Target, an HPr family phosphocarrier protein from Bacillales: MNKTYTIPFSEGLHARPASQFVQLVQDFDGHVQIDKEGKRINGKSVIHIMTLGAKKGDQLTIALTGEETAEAELFARLDDFFSA

Starting nanobody, numbered sequentially along the chain: QVQLVESGGGLVQPGGSLRLSCVDSRSSLSGYLKNWYRQAPGKERELVAALADDGESGYADSVKGRFTISRDNAKNTVYLQMRDLKPEDTAVYYCNLFSLRTLQLLPWGQGTQVTVSS

In silico complex, binder last:
């Protein structure tokens, strides 16, 4: 299941927001992929997220691969995270 | 007051190498992501490399395969080994530490200038 988000954070997806994102997804039983303009990285790695160089206003596509109910629950939390 | 001090910059020809150092006056690098950034004139500061305590590292695409981040915990020092330097690498280079406990970056140092010119 995939969803696209626009980054709302003034610092982009960097340092604090990157660490907070990983905290939301680290316990998901499945694969978390972030895609930015065709660059695909492990969404559970703060280091890889920080190297994306993603800025406020950029779009990211998050792909979850796991149990369907768990995916839906995590996307609901991600909706809240990216609405900040 | 903690102060990060960068050094090792200079003028170098294209294809050359430099090793940057960053010293933190505190006693430990543990618990921090260790980072190098750079800022060219008129541009925003950008992440170049990052290093975690477990040895995981990451690099901006523009420097992959040419730059290596490392540390020496005994000296509280973070390094950036730069090879095959290009004119587009010209910038002021900054190190910074990001606390995983407080989710805060330490104050920025003065940086060290790297100029790649024939």
């Amino acid at each position: 299941m995939n969803k696209t988000y626009t980054i709302p954070f003034s610092e982009g997806l960097h340092a604090r927001p990157a660490s907070q994102f990983v905290q939301l997804v680290q316990d998901f039983d499945g694969h978390v992929q972030i895609d930015k303009e065709g660059k695909r990285i492990n969404g559970k790695s703060v280091i890889h997220i920080m190297t994306l160089g993603a800025k406020k206003g950029d779009q990211l596509t998050i792909a979850l691969t796991g149990e369907e109910t768990a995916e839906a629950e995590l996307f609901a939390r991600l909706d809240d995270f990216f609405s900040a | 007051q903690v102060q990060l001090v960068e050094s090792g910059g200079g003028l170098v020809q294209p294809g050359g190498s430099l090793r940057l150092s960053c010293v933190d006056s505190r006693s430990s690098l543990s618990g921090y992501l260790k980072n190098w950034y750079r800022q060219a004139p008129g541009k925003e500061r950008e992440l170049v490399a990052a290093l975690a305590d477990d040895g995981e590292s990451g690099y901006a695409d523009s420097v992959k395969g040419r730059f290596t981040i490392s540390r020496d915990n005994a000296k509280n020092t973070v390094y950036l080994q730069m090879r095959d330097l290009k004119p587009e690498d010209t910038a002021v280079y900054y190190c910074n530490l990001f606390s995983l406990r407080t989710l805060q970056l330490l104050p920025w140092g003065q940086g060290t200038q790297v100029t790649v010119s024939s």

Every structure and outcome here came from a computer prediction, and none from an experiment.

## Trial 1: L100→W

L100→W, in CDR3, was computed to be unfavorable. The leucine had only grazed target S19, whereas tryptophan reached target V46, and binder L33 picked up target M50. These added hydrophobic contacts did not explain the setback. The starting design remained the baseline.

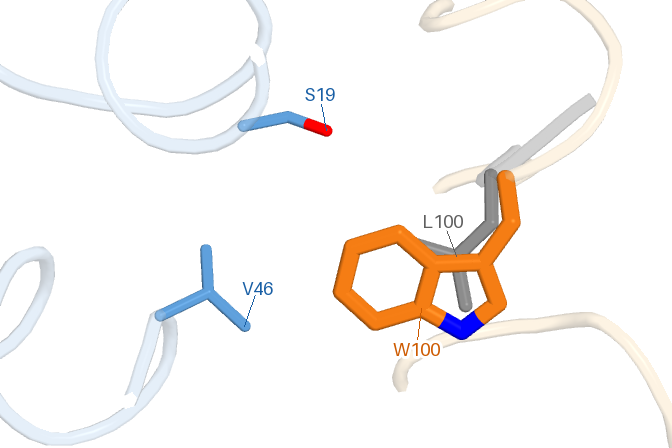
L100→W near target S19 and V46, with the old side chain gray, the new one orange and target residues blue. Only one of the repeated predictions is pictured each time, with dashes for its possible hydrogen bonds; some don't hold up in repeat predictions, and the text doesn't count them.

## Trial 2: E56→V/F98→W/L100→F

E56→V/F98→W/L100→F was predicted to be strongly deleterious and was dropped. In the baseline, E56 in CDR2 hydrogen-bonded to target S45 and lay against I47, while F98 in CDR3 covered target A15, R16 and S19. Valine cannot make that bond, and both CDR3 mutations added bulk. The variant could not be placed reliably on the target, so the cause stayed uncertain.

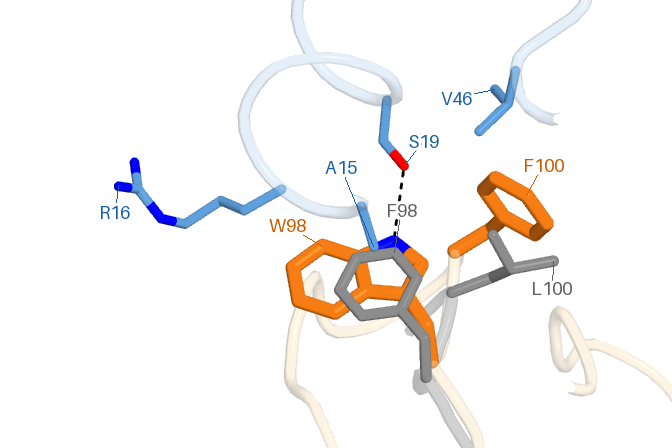
F98→W and L100→F with target A15, R16, S19 and V46.

## Trial 3: G58→Y/F98→V

With G58→Y/F98→V, the nanobody was expected to be a much weaker binder, and the baseline stood. G58 in CDR2 had skimmed target I47 and T51. Tyrosine may have crowded that spot, or valine may have been too short to replace the ring at 98, but no dependable binding geometry emerged to test either idea.

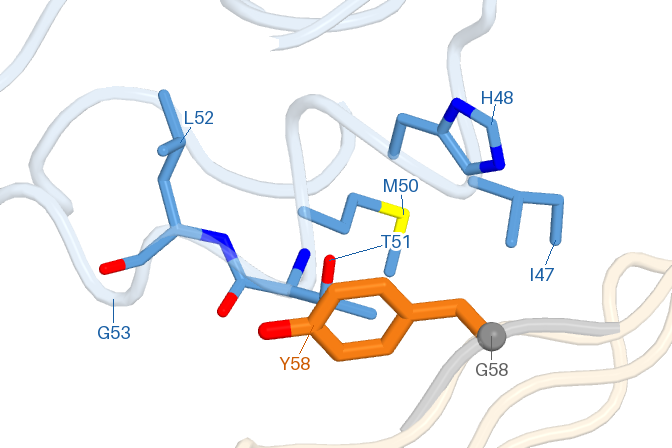
G58→Y, with the variant overlaid on the earlier design's pose, beside target I47, H48, M50, T51, L52 and G53.

## Trial 4: F98→L/L103→E

The CDR3 pair F98→L/L103→E was computed to be unfavorable and was not kept. Leucine at 98 retained target A15 and gained M50 but left R16 and S19. Binder L103 had rested on target R16 and hydrogen-bonded to it through the backbone. Glutamate instead formed a salt bridge with R16, touched S19 and hydrogen-bonded to Q23. Exposed polar pairs compete with water, which may be why these did not rescue the variant.

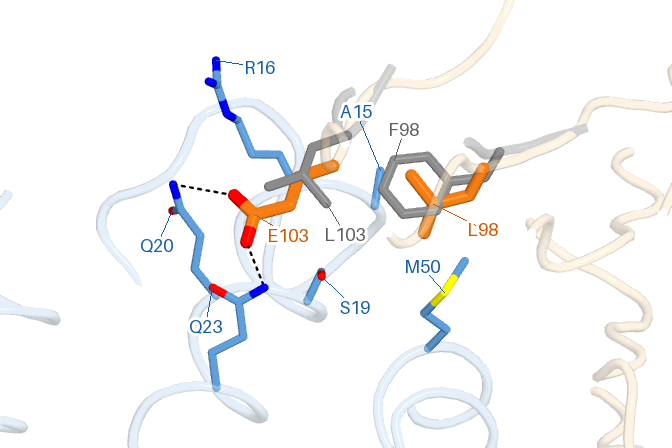
F98→L and L103→E with target A15, R16, S19, Q20, Q23 and M50.

## Trial 5: A50→Y/F98→M/Q104→F

A50→Y/F98→M/Q104→F was predicted to be highly deleterious and was discarded. The small A50 in CDR2 had sat against target I47, perhaps leaving no room for tyrosine. Methionine removed the ring at 98, and Q104 in CDR3 had been only marginally near target R16. The variant's placement was too uncertain to blame any single mutation.

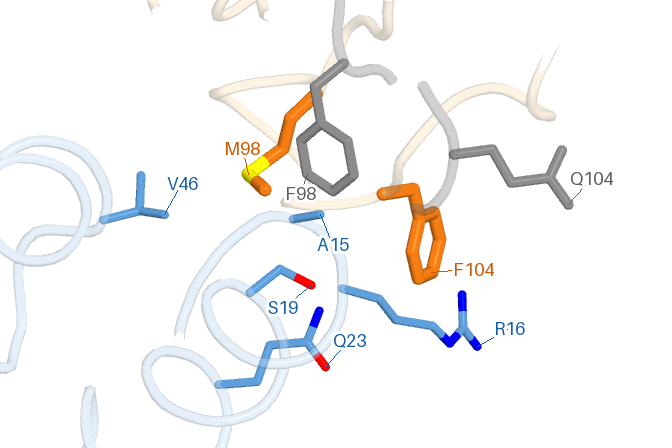
F98→M and Q104→F with target A15, R16, S19, Q23 and V46.

## Trial 6: F98→L/L100→K

F98→L/L100→K was predicted to be neutral, leaving the baseline in place. L98 again touched target A15 and M50, and K100 found no lasting partner. Binder L103 gained target S19 but lost its backbone bond to R16. Since F98→L was tolerated here, L103→E became the likelier liability in trial 4, although K100 could have masked a cost.

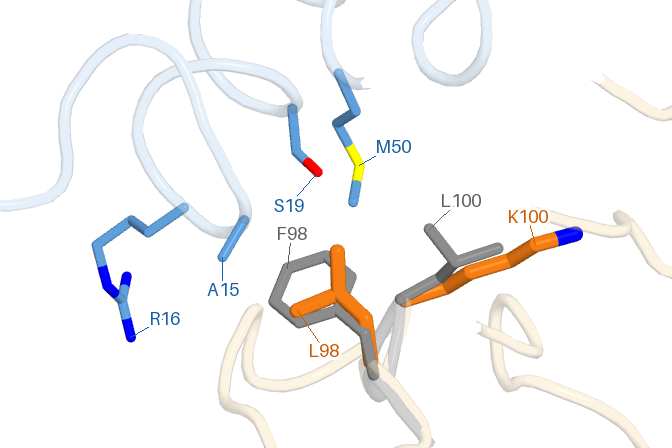
F98→L and L100→K with target A15, R16, S19 and M50.

## Trial 7: S57→Y/F98→Y

S57→Y/F98→Y was computed to be favorable and became the baseline. Y98 lay against target A15 and M50 and hydrogen-bonded to S19 and the backbone of A15 and R16. Tyrosine thus kept a ring while adding a hydroxyl suited to these polar groups. Y57 in CDR2 only brushed target I47 and H48, much as serine had brushed I47. Binder L103 shifted as in trial 6. The contacts pointed to Y98, though neither mutation was tested alone.

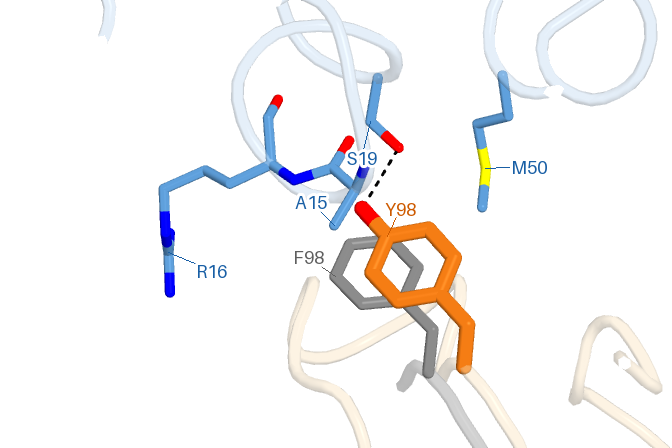
F98→Y with target A15, R16, S19 and M50.

## Trial 8: L103→W

L103→W gave what was expected to be a stronger binder, and it was carried forward. Leucine had covered target R16 and S19, and tryptophan extended that coverage along the helix to Q20 and Q23. As the only mutation, it earned the credit, probably because a broad, flat ring can lie across long polar side chains.

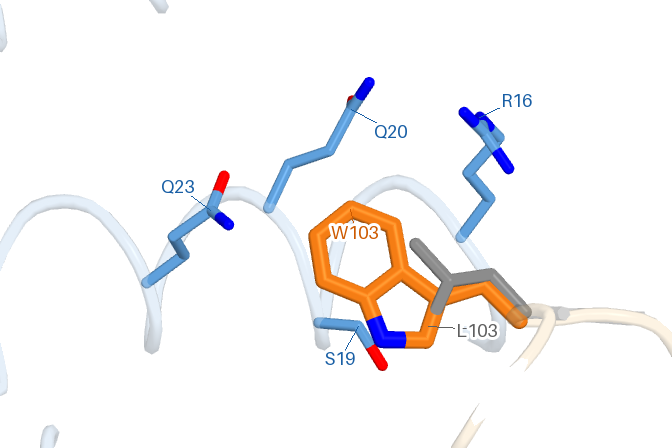
L103→W with target R16, S19, Q20 and Q23.

## Trial 9: L33→I/N35→L/G58→D

L33→I/N35→L/G58→D was predicted to be beneficial, and all three mutations entered the baseline. In CDR1, I33 added target V46 to the existing I47 contact, while L35 settled against target M50, which asparagine had hardly reached. Both put nonpolar side chains on a nonpolar patch. In CDR2, D58 hydrogen-bonded to target H48 and lay against H48 and T51, supplying an acceptor where glycine had no side chain. This trial could not apportion the gain.

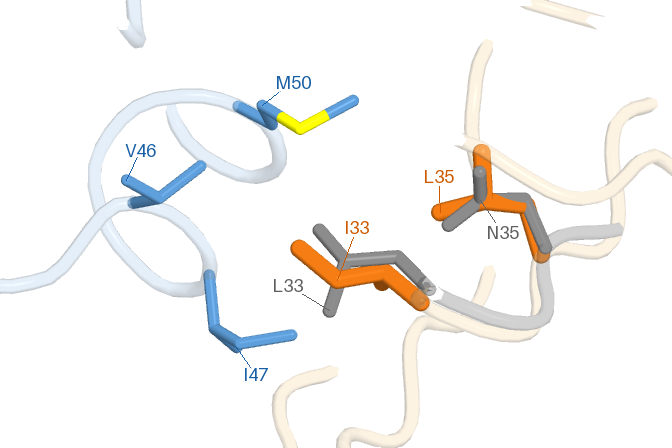
L33→I and N35→L with target V46, I47 and M50.

## Trial 10: Y57→R/D58→F

Y57→R/D58→F was computed to be very unfavorable and was set aside. R57 made no persistent contact, and F58 kept target T51 but gave up H48. Binder E56 also lost its bond to target S45, binder L47 left target H14, and binder A52 left target I47. Such scattered losses suggested that the binding face had shifted.

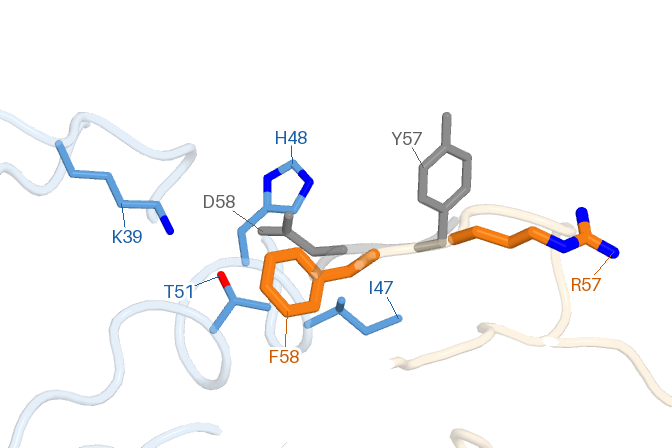
Y57→R and D58→F with target K39, I47, H48 and T51.

## Trial 11: D58→W/W103→Q

A far weaker binder was expected from D58→W/W103→Q, so the baseline held. W58 touched target I47 and T51 but lacked the bond to H48. Q103 kept target R16 and S19 and hydrogen-bonded to Q23, yet no longer covered Q20. Binder L47 also lost target H14 and T51. Either mutation could have contributed, since each undid part of an earlier gain.

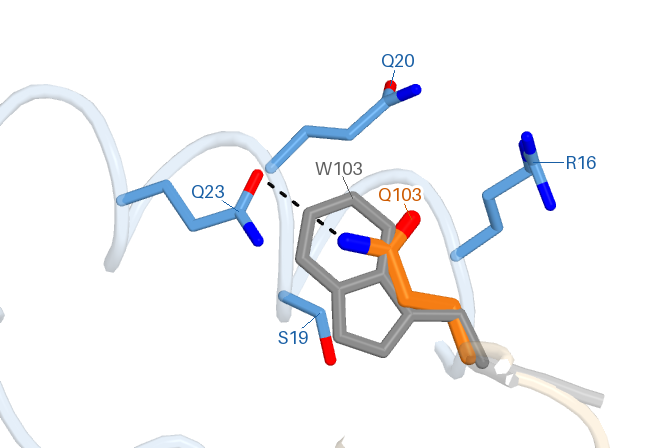
W103→Q with target R16, S19, Q20 and Q23.

## Trial 12: D58→Y/Y98→L

D58→Y/Y98→L was predicted to be severely deleterious and was not adopted. Y58 touched only target T51. L98 kept only target A15, losing M50 and the hydrogen bonds that tyrosine had made, and binder L35 also came away from M50. Leucine had been tolerated in place of phenylalanine in trial 6, but here it replaced a residue with more to lose.

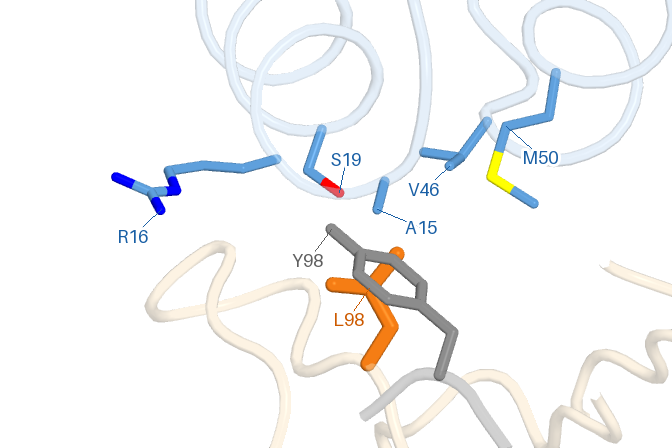
Y98→L with target A15, R16, S19, V46 and M50.

## Trial 13: L51→G/D58→Y/Y59→L

The CDR2 combination L51→G/D58→Y/Y59→L was computed to be strongly unfavorable and was dropped. Position 51 stayed at the fringe of target I47, and L59 lost tyrosine's faint contact with target K39 and T51. Y58 again failed to engage target H48, and binder L47 and A50 lost contacts. Every aromatic tried at 58 had accompanied a large setback, suggesting a poor fit, though other mutations were always present.

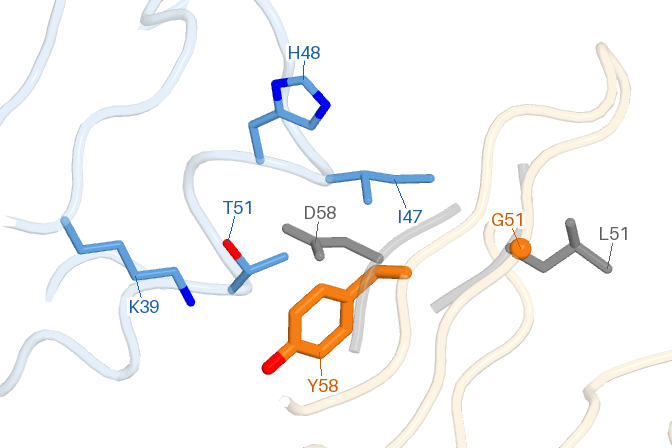
L51→G and D58→Y with target K39, I47, H48 and T51.

## Trial 14: I33→L

The reversion I33→L was predicted to be neutral, and the baseline kept isoleucine. Leucine held target I47 but not V46. The salt bridge from binder E44 to target K55 also disappeared, as did the contact of binder A52 with target I47, with no clear cost. By inference, the gain in trial 9 came mainly from L35, D58 or both.

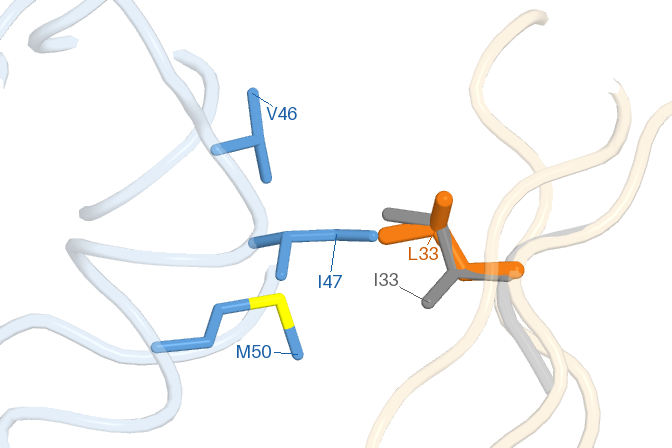
I33→L with target V46, I47 and M50.

## Trial 15: E56→F

E56→F alone was expected to make a much weaker binder, and it was rejected. In this baseline, glutamate hydrogen-bonded to target S45 and H48 while resting on I47. Phenylalanine lay against I47 and H48 but could make neither bond. The E44 and A52 contacts vanished too, but trial 14 had tolerated that, so the missing hydrogen bonds were the likelier cause.

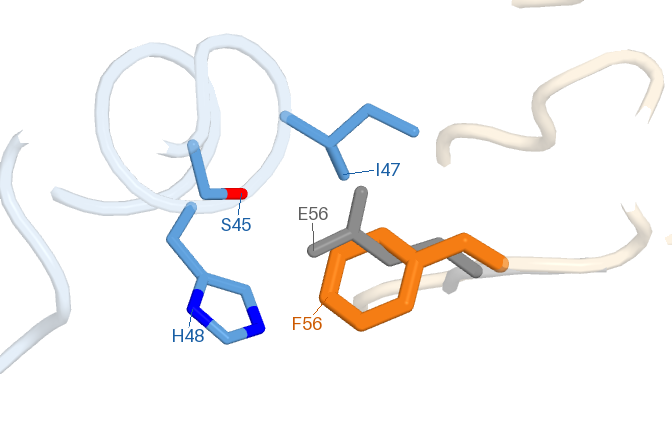
E56→F with target S45, I47 and H48.

## Trial 16: A50→G/Y57→A

A50→G/Y57→A was computed to be highly unfavorable and left the baseline unchanged. Removing the methyl group at 50 loosened the contact with target I47, while A57 remained as peripheral as tyrosine had been. These small changes hardly explained so large an effect. Glycine's flexibility may have unsettled CDR2, or Y57 may have supported the loop.

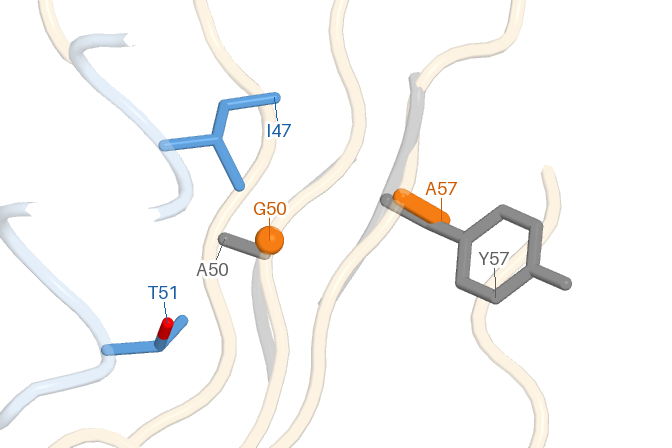
A50→G and Y57→A with target I47 and T51.

## What the target wants

The best design came from trial 9, carried L33→I/N35→L/S57→Y/G58→D/F98→Y/L103→W, and was predicted to be a far stronger binder than the start, with a confidently modelled interface.

Its sequence was: QVQLVESGGGLVQPGGSLRLSCVDSRSSLSGYIKLWYRQAPGKERELVAALADDGEYDYADSVKGRFTISRDNAKNTVYLQMRDLKPEDTAVYYCNLYSLRTWQLLPWGQGTQVTVSS

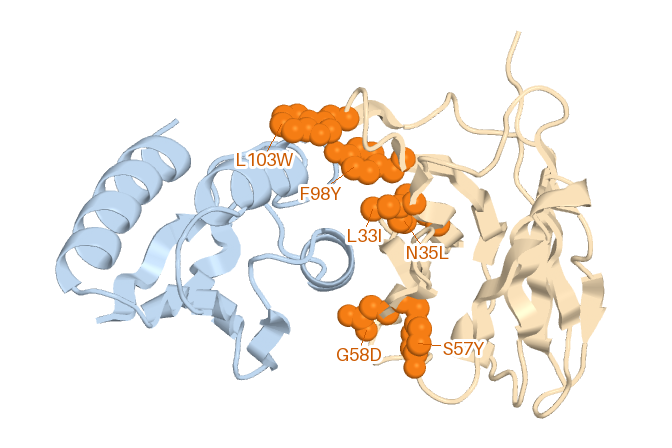
The final complex, with the target pale blue, the binder pale orange and side chains that differ from the start as orange spheres.

The predictions favored nonpolar side chains over target V46, I47 and M50: isoleucine or leucine at binder 33, leucine at 35, and alanines at 50 and 52. Beside that patch, target S45 and H48 were best served by hydrogen-bond acceptors, with E56 reaching both and D58 reaching H48. In CDR3, the predictions favored tyrosine at 98, bonding to target S19 and the A15 backbone, and tryptophan at 103, spanning target R16 to Q23. Framework Y37 and L47 held target H14, and E44 and D61 paired with target K55 and K39, though none was mutated.

The clearest support came from single mutations, which favored W103 and E56 and argued against tryptophan at 100. Combined mutations suggested also avoiding aromatics at 58, a residue larger or smaller than alanine at 50, and trading the rings at 98 and 103 for smaller side chains. Overall, the predictions favored a snug hydrophobic center bordered by matched hydrogen bonds, with added bulk where it could lie along the target's R16 to Q23 helix.